The target is an antitoxin from Actinomycetota.

Target sequence: MNEKLDAISDQLRTISDDLADIAIEALREAIDDKEFSGKRPEVERRVTRARRAVDKAAGILNESPGPSSP

Starting antibody Fv, numbered sequentially along each chain: VH: QVQLVQSGAEVKKPGASVKLSCKASGYTSTKYAIHWVRQAPGQSLEWLGWINLESGETQYSQKFQDRVTITRDTSARTSYMELSSLRSGDTAVYFCARGIVKKYQSPFRYWGKGTLVTVSS VL: DIQMTQSPDSLAVSLGERATINCKSSQSLYIHGLGIYDVAWYQQKPGQPPKVLIYWESLPASGVPDRFSASGSGTDFTLTISSLQAADVAVYYCHQPESDDQTFGQGTKVEIK

All structures and effects on binding described here are inferred by computation, and none has been measured.

## Mutant 1: heavy Q105L

As a result of heavy Q105L in CDR-H3, predicted affinity increases. The original glutamine only grazes target R28, whereas leucine packs against both L27 and R28 on the target helix. A nonpolar side chain probably suits the surface formed by a leucine and the hydrocarbon stem of an arginine.

The pose also shifts. Heavy R98 gains a salt bridge with target D21, heavy Y104 a hydrogen bond to target D32, and light G33 a backbone hydrogen bond with target R40, so the benefit may not be purely local. This mutant becomes the parent sequence.

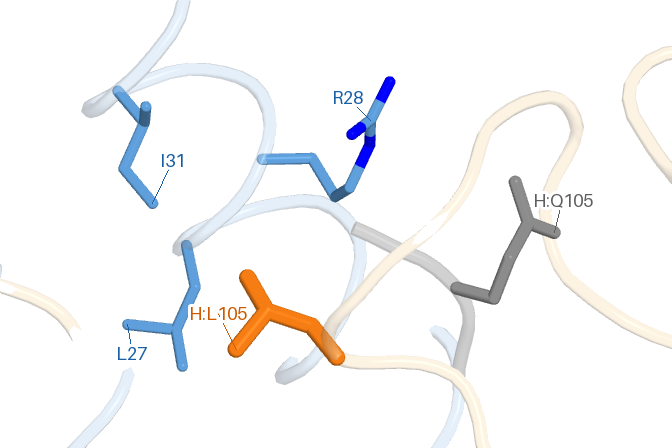
Heavy Q105L with target L27, R28 and I31, the old binder laid onto the new pose; in close-ups the old side chain is gray, the new one orange and target residues blue. The close-ups each come from a single predicted structure, whose polar contacts are dashed; the discussion ignores those that don't recur across predictions.

## Mutant 2: light I36Q

In the light I36Q variant, the modelled interaction with the target is weakened. This CDR-L1 isoleucine makes only glancing contact with target L27 and R40. With glutamine, the complex cannot be placed reliably, so the new contacts are unknown. Isoleucine may help shape its loop in a way a polar residue cannot. The parent sequence is kept.

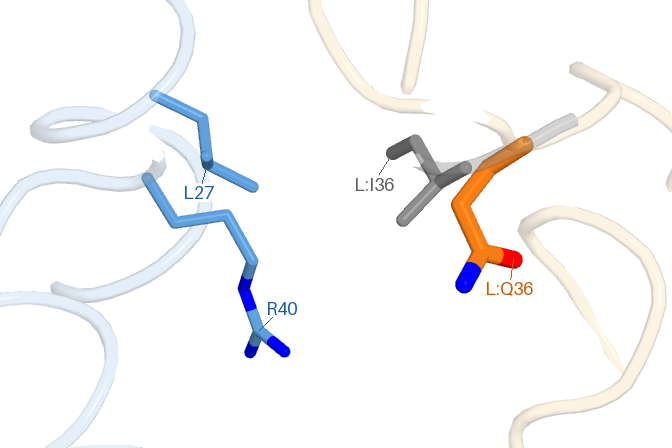
Light I36Q with target L27 and R40.

## Mutant 3: light I36S

Once the light I36S variant is adopted, the binder is predicted to bind more loosely. Serine makes no consistent contact with the target, and nearby interactions disappear: light G33 loses its backbone bond with target R40, and light L34 leaves target L27 and R40. Some packing is gained around target D21 and I24, but apparently too little to compensate.

Both polar replacements do worse, which suggests that I36 supports the CDR-L1 residues that do the gripping. Isoleucine stays.

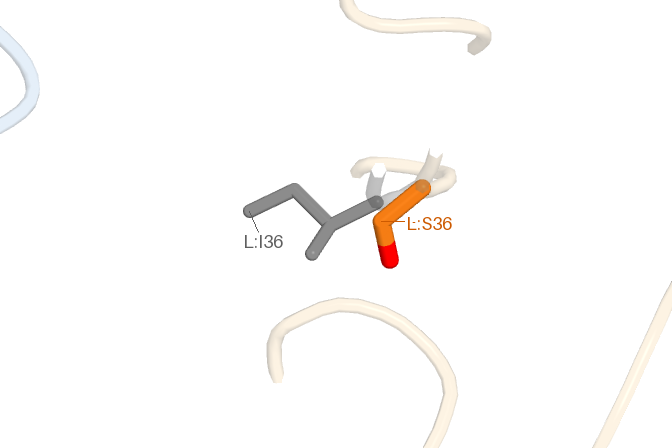
Light I36S, with the old binder laid onto the new pose and no target residue near enough to be drawn.

## Mutant 4: light L59I

Once light L59I is introduced in CDR-L2, the computed interaction weakens sharply. Leucine rests against target T48, while the isoleucine mutant yields no dependable pose. The two residues have the same atoms, but isoleucine branches next to the backbone, which could strain the loop. The contacts cannot confirm this, and the substitution is dropped.

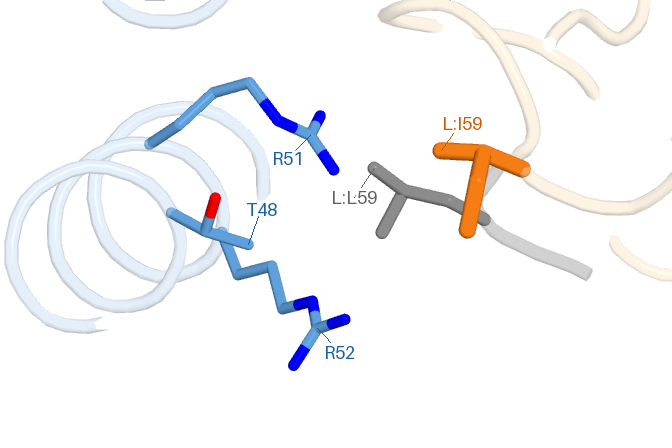
Light L59I with target T48, R51 and R52.

## Mutant 5: light L34Y

The binder bearing light L34Y underperforms the parent sequence in the prediction. This CDR-L1 leucine packs against target L27, I31, F36 and R40, where a helix meets a loop. Tyrosine keeps those partners and also reaches target A30, K39 and P41.

However, the backbone bond between light G33 and target R40 is lost, and light S62 switches its hydrogen bond from target D55 to D17. The bulky ring may gain its extra contacts by displacing its neighbours. Leucine is retained.

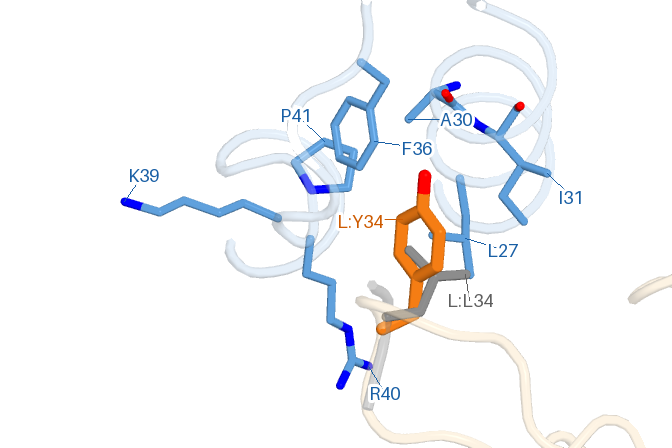
Light L34Y with target L27, A30, I31, F36, K39, R40 and P41.

## Mutant 6: heavy Y104G

As a result of heavy Y104G in CDR-H3, predicted affinity holds. Tyrosine packs on target R28 and hydrogen-bonds to target D32, while glycine merely brushes R28.

Elsewhere, heavy L105 gains packing on target I24 and light Y55 a hydrogen bond to target R51. Against that, heavy R109 comes close to the like-charged R51, heavy Y110 loses its bond to target D17, and light G33 and L34 let go of target R40. These changes seem to cancel, and the parent sequence is unchanged.

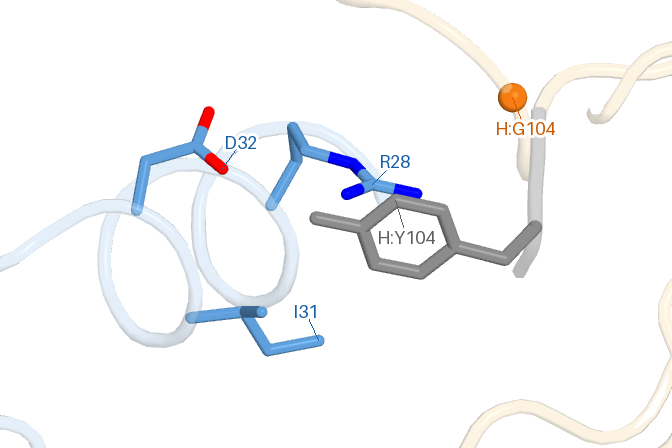
Heavy Y104G with target R28, I31 and D32.

## Mutant 7: light Y55M

In the light Y55M variant, the predicted interaction is weakened. This framework tyrosine beside CDR-L2 lies only lightly against target A20 and R51, and no trustworthy pose emerges with methionine. Such faint contacts do not explain the loss, though the rigid ring may brace the surrounding loops. Tyrosine stays.

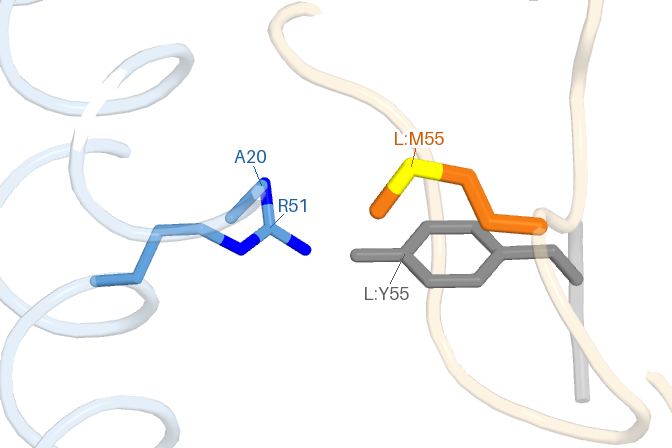
Light Y55M with target A20 and R51.

## Mutant 8: heavy S106D

Once the heavy S106D variant is adopted, the binder is expected to bind more tightly. The CDR-H3 serine has no lasting contact with the target, whereas aspartate packs against target I24. Meanwhile, heavy Y104 stops packing on target R28, and light S62 loses its bond to target D55.

An acid against an isoleucine is not an obvious match, and the aspartate forms no salt bridge with the target, so the contacts explain the gain only partly. It may help set the loop's conformation. The parent sequence now carries heavy Q105L and S106D.

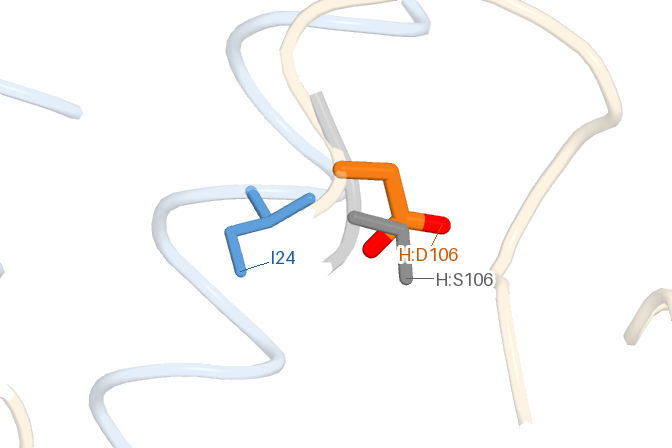
Heavy S106D with target I24.

## Mutant 9: heavy L105W

Once heavy L105W is introduced, the modelled interaction weakens greatly. Leucine packs on target L27 in this parent sequence, and tryptophan spreads across L27, R28 and I31. Yet hydrogen bonds involving the backbone are lost, between heavy Y104 and target R28 and between light G33 and target R40.

Since leucine does better than both glutamine and tryptophan, the site appears to favor a nonpolar side chain of moderate size. L105 remains.

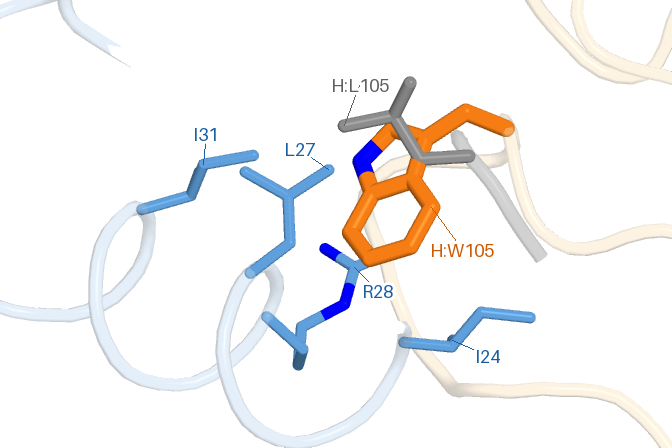
Heavy L105W with target I24, L27, R28 and I31.

## Mutant 10: heavy Y104G with D106 present

The binder bearing heavy Y104G is predicted to outperform the parent sequence. Here the tyrosine packs on target I31 and forms a backbone hydrogen bond to target R28. Glycine again only skims R28. Heavy Y110 gains packing on target D17, while light I36 loses packing on target R40.

The same substitution was neutral before heavy S106D, so its value depends on the surrounding sequence. The contacts offer no clear cause, but glycine's flexibility may let the aspartate-containing loop settle better. Y104G joins the parent sequence.

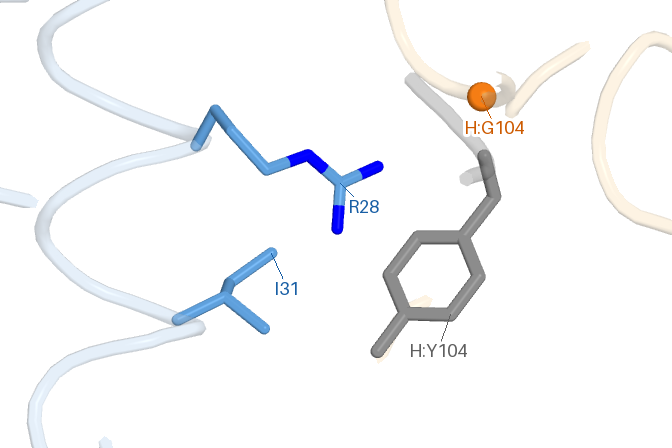
Heavy Y104G with target R28 and I31.

## Mutant 11: heavy D106N

As a result of heavy D106N, predicted affinity decreases steeply. Asparagine does not maintain aspartate's contact with target I24, and the CDR-H3 contacts rearrange. Heavy I100 moves from target D21 and E25 to R28, which heavy V101 leaves. Heavy P107 now packs on target I24, and heavy K102 forms a salt bridge with target D32.

Asparagine is nearly the same size as aspartate but, like the original serine, uncharged. The negative charge therefore seems to matter, perhaps by organizing this lysine- and arginine-rich loop. D106 is kept.

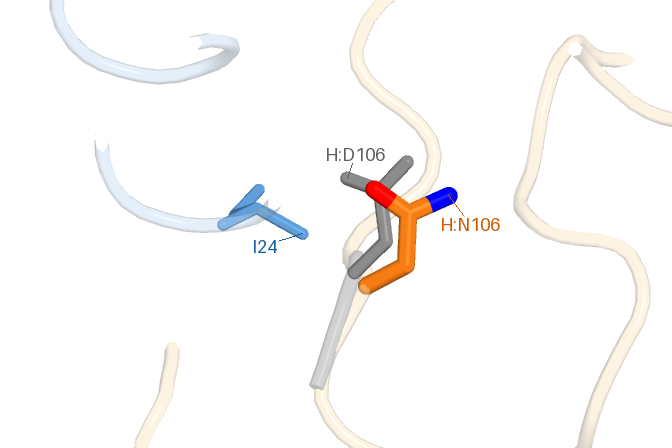
Heavy D106N with target I24.

## Mutant 12: light G33K

In the light G33K variant, the computed interaction is preserved. The CDR-L1 glycine forms a backbone-to-backbone hydrogen bond with target R40. Lysine makes that kind of bond with target K39 instead, packs on target I31 and F36, and hydrogen-bonds to the I31 backbone.

Heavy L105 also gains target I31, but heavy I100 loses target E25 and heavy V101 loses target R28. The exchange looks even, and glycine remains in the parent sequence.

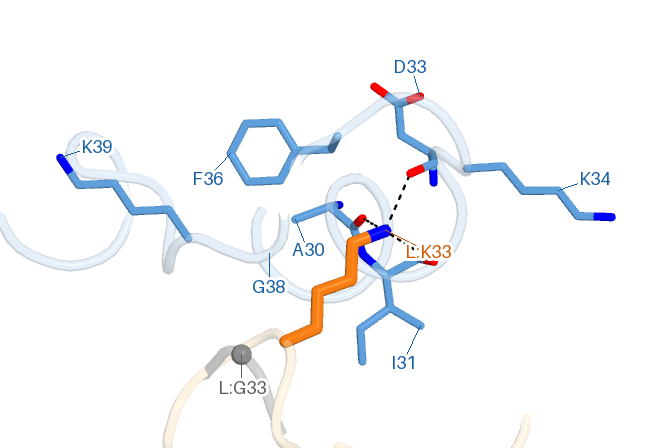
Light G33K with target A30, I31, D33, K34, F36, G38 and K39.

## Mutant 13: light L59E

Once the light L59E variant is adopted, the binder is predicted to bind about as before. Leucine packs on target T48 and R52, whereas glutamate forms salt bridges with target R51 and R52. Light G63 gains a backbone bond to target D55, while light W56 leaves target E44 and light P60 no longer packs on R52.

Charge pairing suits this basic patch but seems only to replace the lost packing. Like leucine, and unlike isoleucine, glutamate has no branch next to the backbone, which may be why it is tolerated. It is not carried forward.

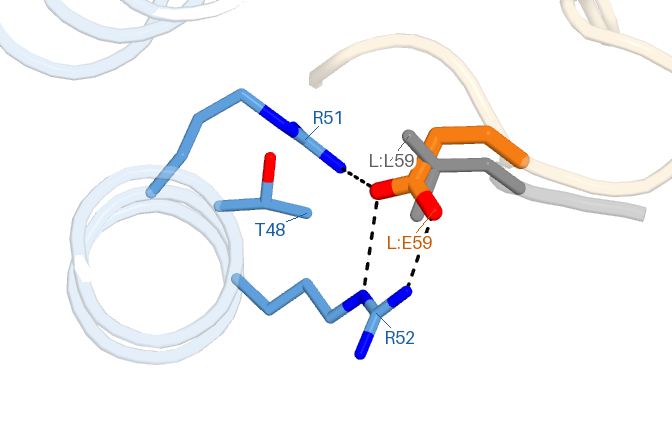
Light L59E with target T48, R51 and R52.

## Mutant 14: light G33L

Once light G33L is introduced, the predicted interaction weakens markedly. The pose becomes too uncertain to tell what happens to glycine's backbone bond with target R40. Lysine is tolerated here, so the position does not strictly need glycine. Leucine's branched, nonpolar side chain may fit poorly where lysine can bend and make a hydrogen bond. G33 stays.

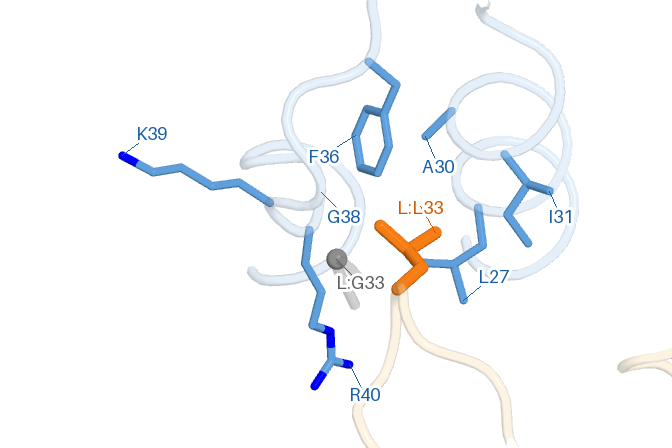
Light G33L with target L27, A30, I31, F36, G38, K39 and R40.

## Mutant 15: light L34I

The binder bearing light L34I performs like the parent sequence in the prediction. Both residues pack against target L27, I31 and R40. Taken with the tyrosine result, this suggests that a medium-sized aliphatic side chain matters more here than its exact branching. The parent sequence is retained.

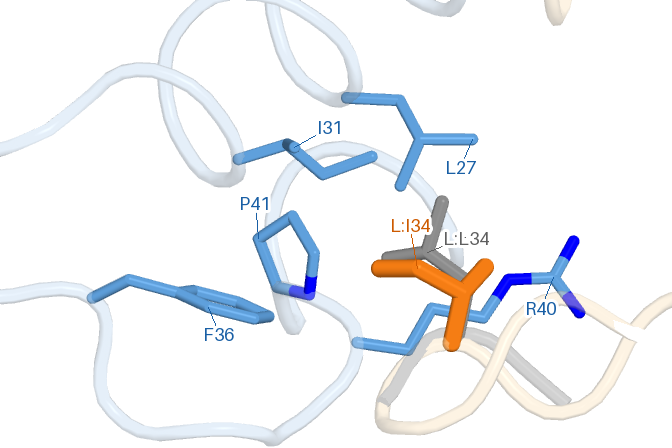
Light L34I with target L27, I31, F36, R40 and P41.

## The resulting design

The best design overall is mutant 10, which carries heavy Y104G, Q105L and S106D with an unchanged light chain. Its predicted binding is far better than that of the starting antibody, though the modelled interface is only moderately certain.

Final sequence: VH: QVQLVQSGAEVKKPGASVKLSCKASGYTSTKYAIHWVRQAPGQSLEWLGWINLESGETQYSQKFQDRVTITRDTSARTSYMELSSLRSGDTAVYFCARGIVKKGLDPFRYWGKGTLVTVSS VL: DIQMTQSPDSLAVSLGERATINCKSSQSLYIHGLGIYDVAWYQQKPGQPPKVLIYWESLPASGVPDRFSASGSGTDFTLTISSLQAADVAVYYCHQPESDDQTFGQGTKVEIK

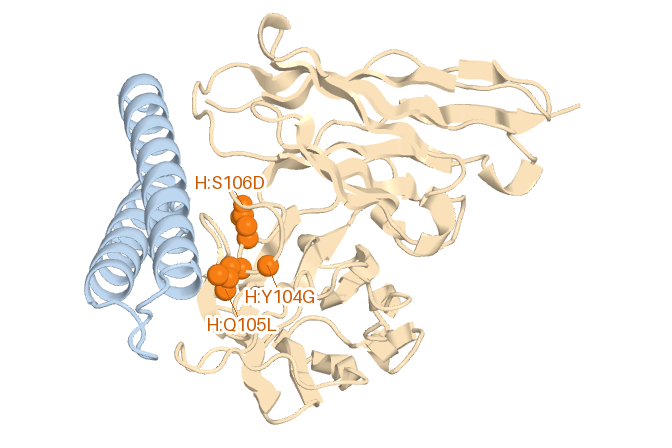
The whole final complex, with the target pale blue, the binder pale orange and side chains that differ from the start as orange spheres.

## What this target wants

The predictions favor nonpolar packing on the helix face formed by target I24, L27, R28 and I31, supplied by heavy I100, V101 and L105 and light L34 and W56. Basic residues meet the acids beside it: heavy R98 and R109 pair with target D21, and heavy K31 with target E25 and E29. Heavy Y110 hydrogen-bonds to target D17, and light G33 holds the target loop at R40 through its backbone. Most of these positions were not varied, so their roles are read from the model alone.

Among the positions tested, the predictions favor leucine at heavy 105, aspartate at heavy 106 and, alongside that aspartate, glycine at heavy 104. Light 34 accepts leucine or isoleucine, light 33 glycine or lysine, and light 59 leucine or glutamate against the target helix bearing R52.

They disfavor large aromatics at heavy 105 and light 34, which add contacts but cost backbone hydrogen bonds, as well as leucine at light 33. They also argue against polar replacements for light I36 and methionine in place of light Y55, although those residues make little contact with the target. Even substitutions that look conservative, such as heavy D106N and light L59I, can carry a large predicted cost.